Biochemist: The target is a DUF6894 domain-containing protein from Neorhizobium: MQRFYLHLNYLHDFVADPDGSEYPDLQTARFEALQGTRDLAADCLRRGEEFKLWSVRVCNADGDMLDEVFVQEALEGIIPVIAVPSASTVSTL

The starting minibinder is: SKEERRRKLLKSLAIGAYRVYIKYRGLPREEIEEHIFDKVIEMLSPLTKKEVIELLKFAKKHKNEFPESVNILIDIIFEQIEKGEGEKLLEKAQ

Modelled complex:
Amino acid sequence: MQRFYLHLNYLHDFVADPDGSEYPDLQTARFEALQGTRDLAADCLRRGEEFKLWSVRVCNADGDMLDEVFVQEALEGIIPVIAVPSASTVSTL
Amino acid sequence: SKEERRRKLLKSLAIGAYRVYIKYRGLPREEIEEHIFDKVIEMLSPLTKKEVIELLKFAKKHKNEFPESVNILIDIIFEQIEKGEGEKLLEKAQ
């Protein structure tokens, strides 16, 4: 078990995870970030809210970024591309 | 400032809610939302009843200024209050 911090990264804001959670490895922490993002997006959709989250940063206790799960990646294959502007048109980075 | 502290607290509650989503994924949404409200009750229990009320008023007034994770949390809290669960918040507060 290792402690991971799942920070919510918005364009102009950052919602820090103050306590973290324990997972067996980075791959598990990444999967949980994917699932948490999907649930948050589903709630935004149900409420008619714009979904503005860009990524979840998976960090260790020292603050090192071990992985970053982008919202586009979390939603890929679930929402048809026609419902979202083309990623290559917006995300050339 | 009191405003800056309130904003930080609401963001911390939103992370708590996010963890509840992860922990209880696969349950009906209404059950997950009840667990989120229980988490909010736990996290706000160190505050006085007056501080809880002031936080809720602040959250409602400034809702549109927050990221959607905080907005969703605020909506869940007030939906539970509308269902009559608001007394649980104050009962556990100081």

Structural biologist: All the structures and binding effects we discuss are computed predictions rather than measurements.

Biochemist: What does I72H do to the binder?

Structural biologist: I72, on helix 4, rests against target D43, C44 and R47. The predicted effect is negative, so the starting design remains the baseline. The variant has no reliable pose, but histidine may be too polar for a spot beside cysteine and arginine's aliphatic stem.

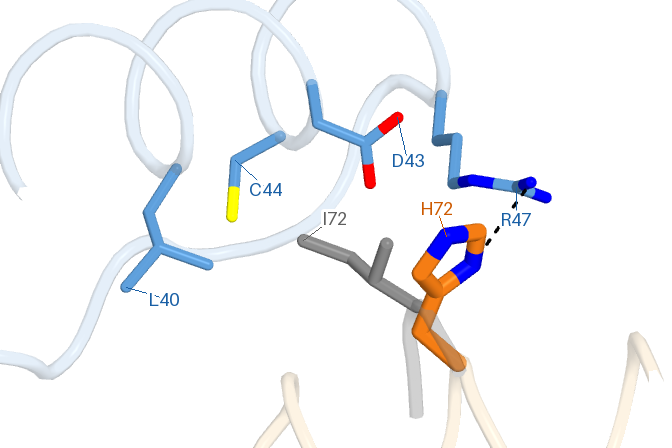
I72H, with the old side chain gray, the new one orange, and target L40, D43, C44 and R47 blue. Each close-up shows one of several predicted models, with close polar atoms joined by dashes; a bond that most other predictions lack is treated as absent in the text.

Biochemist: And I72Y?

Structural biologist: Replacing the same isoleucine with tyrosine is strongly disfavored by the calculation. Its contacts are uncertain, though both results suggest that a compact aliphatic group fits here better than a ring.

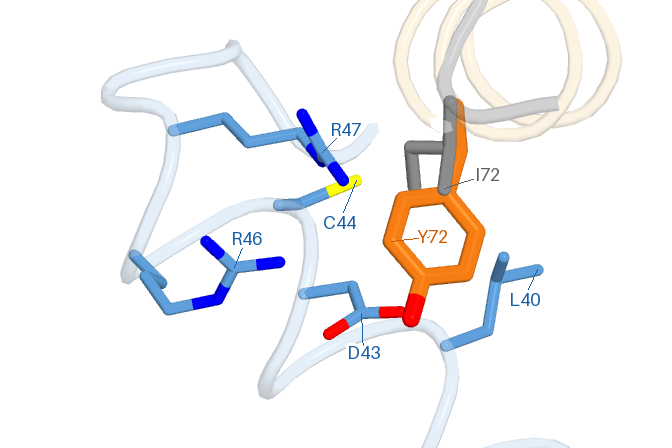
I72Y laid onto the baseline pose, near target D43, C44 and R47.

Biochemist: What about E68M, on the same helix?

Structural biologist: E68 lies against target Y10, C44, F51 and K52, and hydrogen-bonds to the backbone of K52 and L53. Methionine comes out far behind in the prediction. No dependable placement emerges, but a thioether probably cannot replace a carboxylate as an acceptor for backbone amides.

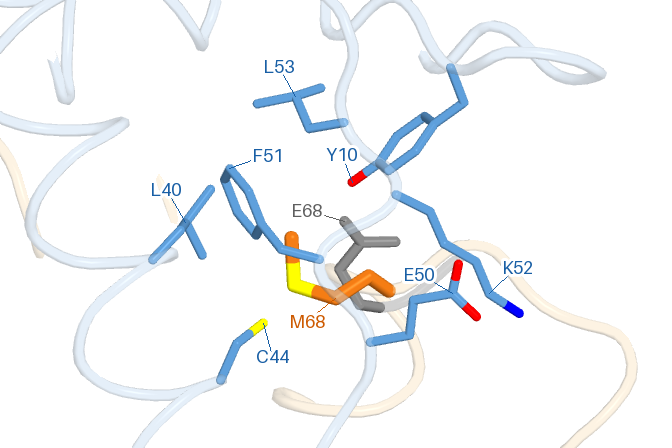
E68M beside target Y10, F51, K52 and L53.

Biochemist: How does Y18W fare?

Structural biologist: Y18, on helix 1, contacts target L6, L8 and G36 and hydrogen-bonds to the backbone of A33. Tryptophan is disfavored by the calculation. The geometry is unresolved, but its double ring may be too bulky for this nonpolar patch.

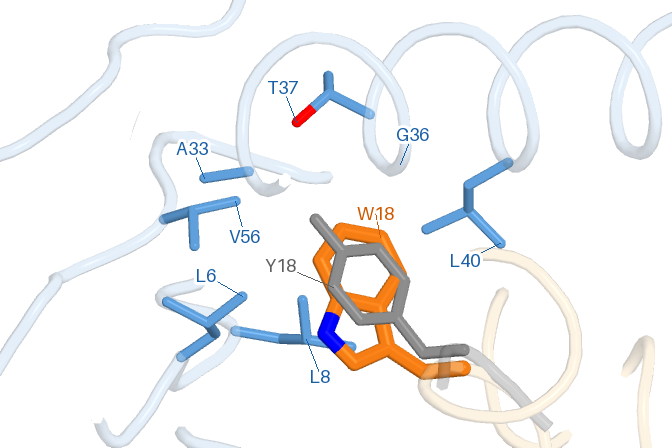
Y18W among target L6, L8, A33 and G36.

Biochemist: And a small residue there, Y18T?

Structural biologist: This removes the ring that meets those target leucines, and the predicted effect is strongly negative. Without a trustworthy pose, I can only infer that threonine is too short and polar to fill the space.

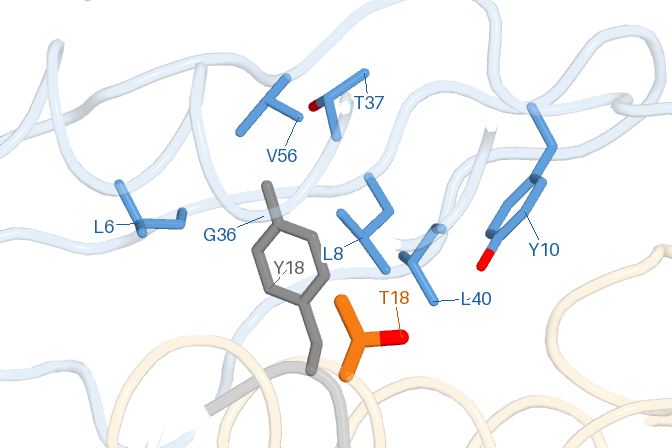
Y18T with target L6, L8, G36 and T37.

Biochemist: What does Y18L give?

Structural biologist: It offers the same patch an aliphatic side chain and comes out behind in the prediction. Its placement is also unsure. Hydrophobicity alone seems insufficient, so the ring's flat shape may matter.

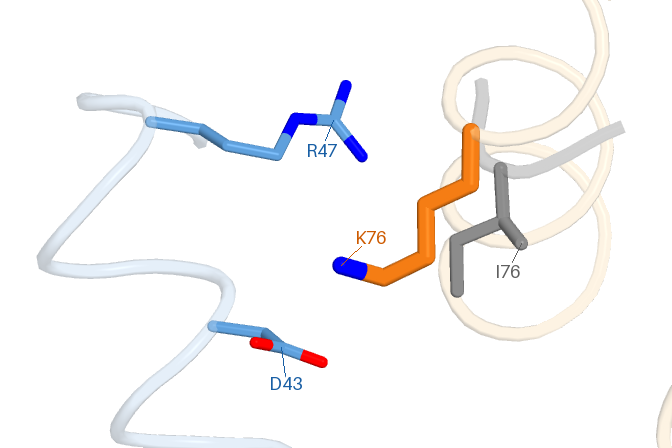
Y18L near target L6, L8, A33 and G36.

Biochemist: Back on helix 4, what about I76K?

Structural biologist: I76 only grazes target R47. Even so, lysine is heavily disfavored by the calculation, and the complex cannot be modelled reliably. So slight a contact doesn't explain that. Lysine might repel R47 or disturb the binder's own packing.

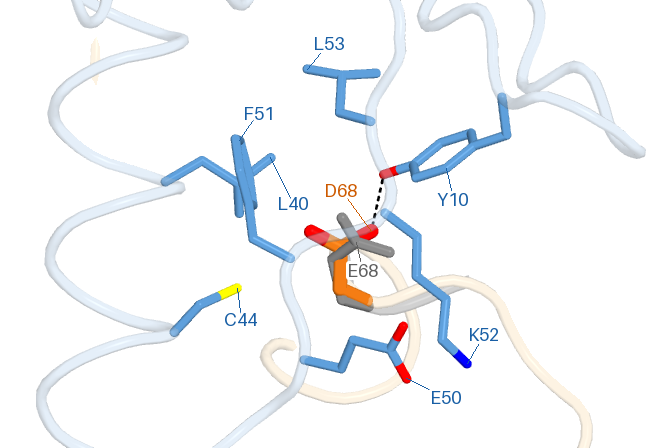
I76K beside target D43 and R47.

Biochemist: What happens with E68D?

Structural biologist: It shortens the acid that reaches the backbone of target K52 and L53. The predicted effect is negative. The new contacts are unclear, but since the charge is preserved, reach probably matters in this baseline.

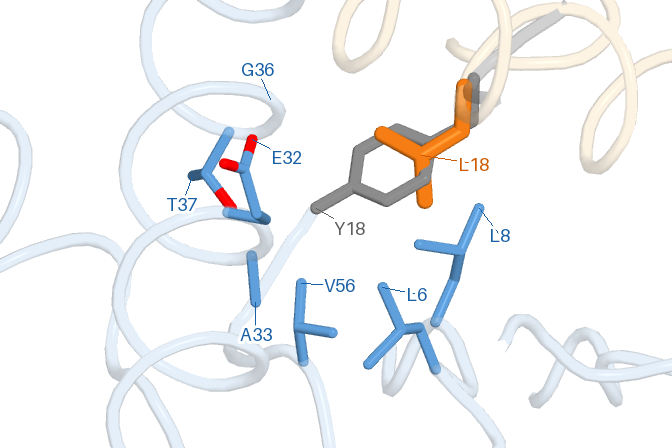
E68D with target Y10, F51, K52 and L53.

Biochemist: And K11H?

Structural biologist: K11, on helix 1, forms a salt bridge with target D13 and leans on V15. Histidine comes out behind in the prediction, with no well-defined pose. Being mostly neutral, it would probably give up the charge pairing.

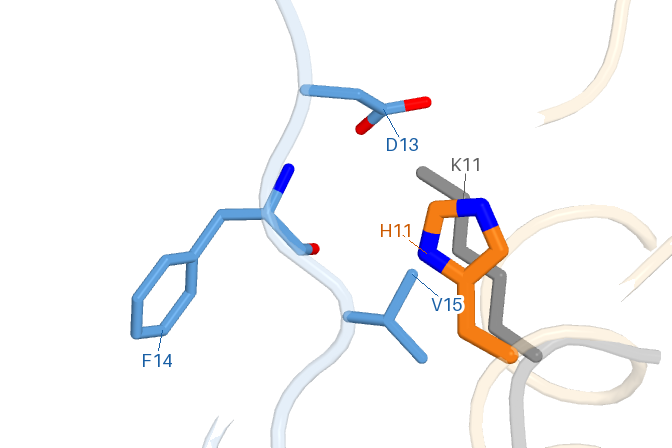
K11H alongside target D13, F14 and V15.

Biochemist: How about E33D?

Structural biologist: E33, on helix 2, makes a salt bridge with target R47. The predicted effect is positive, and this variant becomes the baseline. Binder D33 only brushes R47, while binder Y21 gains contact with target L40. The shorter acid may let neighboring residues settle differently, though the contacts don't clearly explain the gain.

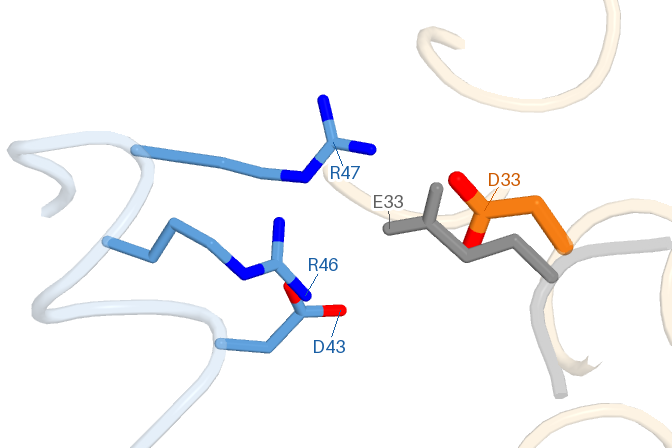
E33D near target D43, R46 and R47.

Biochemist: With E33D in place, what does E68R do?

Structural biologist: Here E68 keeps its earlier contacts and also hydrogen-bonds to target Y10. Arginine comes out far behind in the prediction. It cannot be placed with confidence, but a long, positive hydrogen-bond donor is a likely mismatch for backbone amides that need an acceptor.

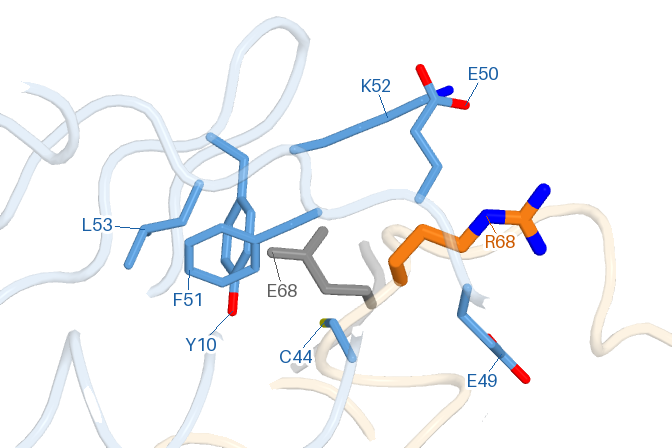
E68R among target Y10, F51, K52 and L53.

Biochemist: What about Y18F?

Structural biologist: Y18 still sits against target L6, L8 and G36, with its hydroxyl bonded to the A33 backbone. Phenylalanine is favored by the calculation and joins E33D in the baseline. It retains the packing without the hydrogen bond, while binder D33 now lies near the like-charged target D43. The ring seems to be what counts, and burying the hydroxyl may cost more than its bond repays. That also fits tryptophan, leucine and threonine, which all change the size or shape.

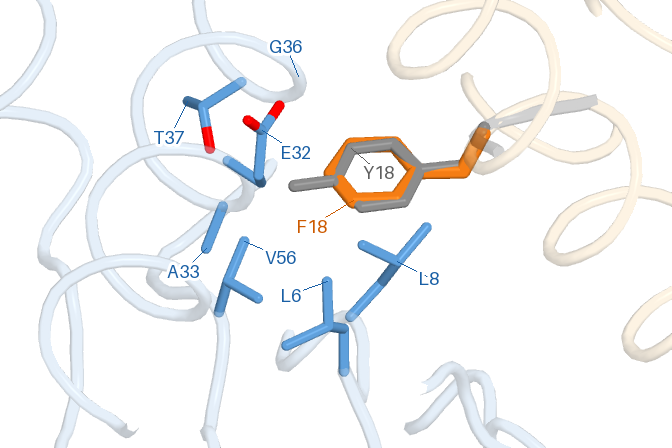
Y18F amid target L6, L8, A33 and G36.

Biochemist: And E68I?

Structural biologist: E68 is still hydrogen-bonded to target Y10 and the K52 and L53 backbone. The predicted effect is strongly negative. No credible pose results, but as with methionine, nonpolar bulk apparently cannot stand in for those bonds.

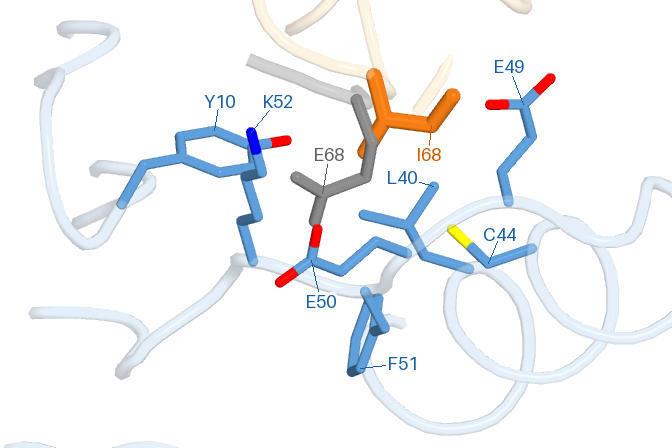
E68I beside target Y10, C44, F51 and K52.

Biochemist: How does R19K compare?

Structural biologist: R19, on helix 1, pairs with target D17, touches G20, and hydrogen-bonds to the G20 backbone and to S21. Lysine comes out ahead in the prediction and is carried forward. It keeps the salt bridge and the backbone bond, without the other contacts in this model. Its smaller charged group may suit this loop better, though the contacts offer no clear reason.

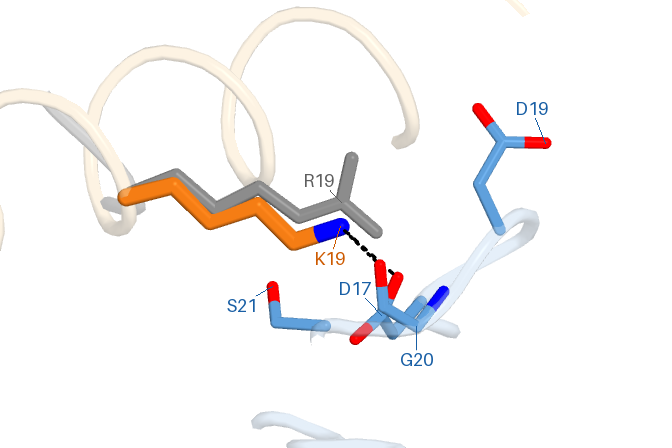
R19K with target D17, G20 and S21.

Biochemist: What does Y21R do?

Structural biologist: Y21, also on helix 1, lies across target D39, L40 and D43 and hydrogen-bonds to D43. The mutation is favored by the calculation and enters the baseline. R21 preserves that packing and forms salt bridges with both aspartates. Binder R29 also pairs with target D39, binder I22 reaches target G36, and binder I72 trades target D43 for E49. Arginine probably suits this acidic helix face because its stem covers the leucine while its tip meets the acids.

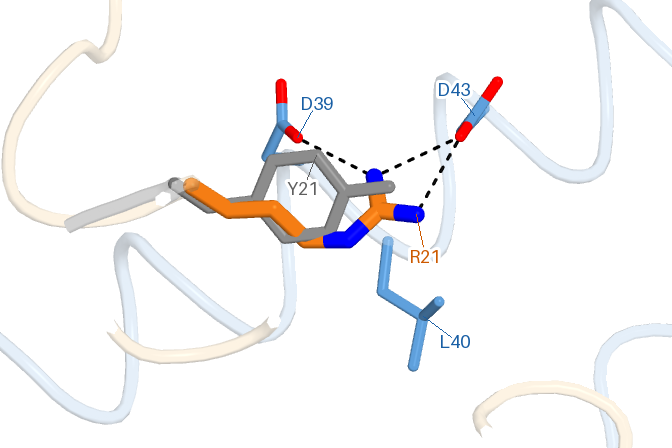
Y21R against target D39, L40 and D43.

Biochemist: What does K11H do on this baseline?

Structural biologist: K11 now hydrogen-bonds to the backbone of target F14, besides contacting D13 and V15. The predicted effect is about neutral, so lysine stays. Histidine loses the D13 salt bridge but keeps the other contacts. Binder P67 picks up target V15, and binder E68 loses target C44. The backbone bond, or the mutations made elsewhere, may cushion a change that was disfavored earlier.

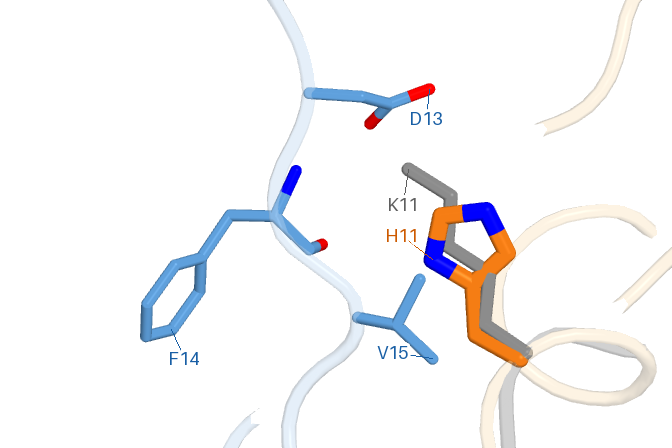
K11H near target D13, F14 and V15.

Biochemist: And E68D in this setting?

Structural biologist: E68 touches target Y10, C44, E49, F51 and K52, with the same hydrogen bonds as before. Aspartate comes out roughly level in the prediction, and the baseline keeps glutamate. D68 holds the bonds to Y10 and the K52 and L53 backbone but no longer packs against E49 or K52. Binder I72 shifts from target E49 back to D43. This interface can perhaps adjust to a shorter acid more readily than the starting one.

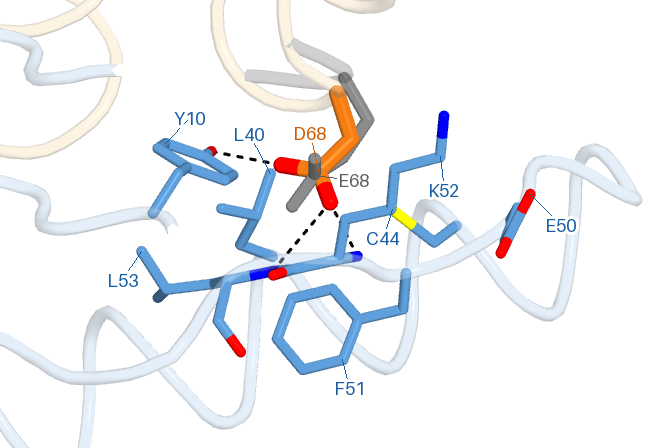
E68D among target Y10, C44, F51, K52 and L53.

Biochemist: Which design is best overall?

Structural biologist: Y18F+R19K+Y21R+E33D, which comes out far ahead of the start in the prediction and has a confidently modelled interface: SKEERRRKLLKSLAIGAFKVRIKYRGLPREEIDEHIFDKVIEMLSPLTKKEVIELLKFAKKHKNEFPESVNILIDIIFEQIEKGEGEKLLEKAQ

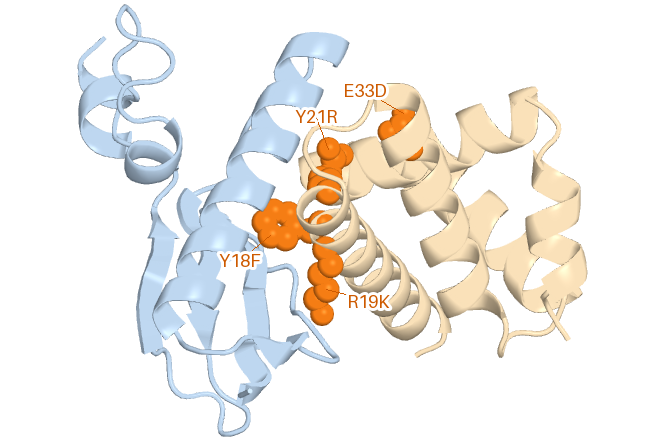
The whole final complex, with the target pale blue, the binder pale orange, and side chains that differ from the start as orange spheres.

Biochemist: So what does this target want from a binder?

Structural biologist: The predictions favor nonpolar packing bordered by matched charges, mostly from helices 1 and 4. On helix 1, they prefer phenylalanine at 18 against target L8 and G36, lysine at 19 for target D17, and arginine at 21 for target D39 and D43. Lysine at 11 is the safer choice beside target D13.

On helix 4, they favor a carboxylate at 68 for the backbone of target K52 and L53, with glutamate more dependable than aspartate, and isoleucine at 72 and 76. On helix 2, aspartate is preferred at 33, and it pairs with target R47 in the final model. Binder I15 and S69 also sit in the interface, but no variant tests them.

The calculations argue against nonpolar or positive residues at 68, polar rings at 72, lysine at 76, and a larger or nonaromatic side chain at 18. A mutation's predicted cost can also depend on the rest of the binder, as K11H and E68D show.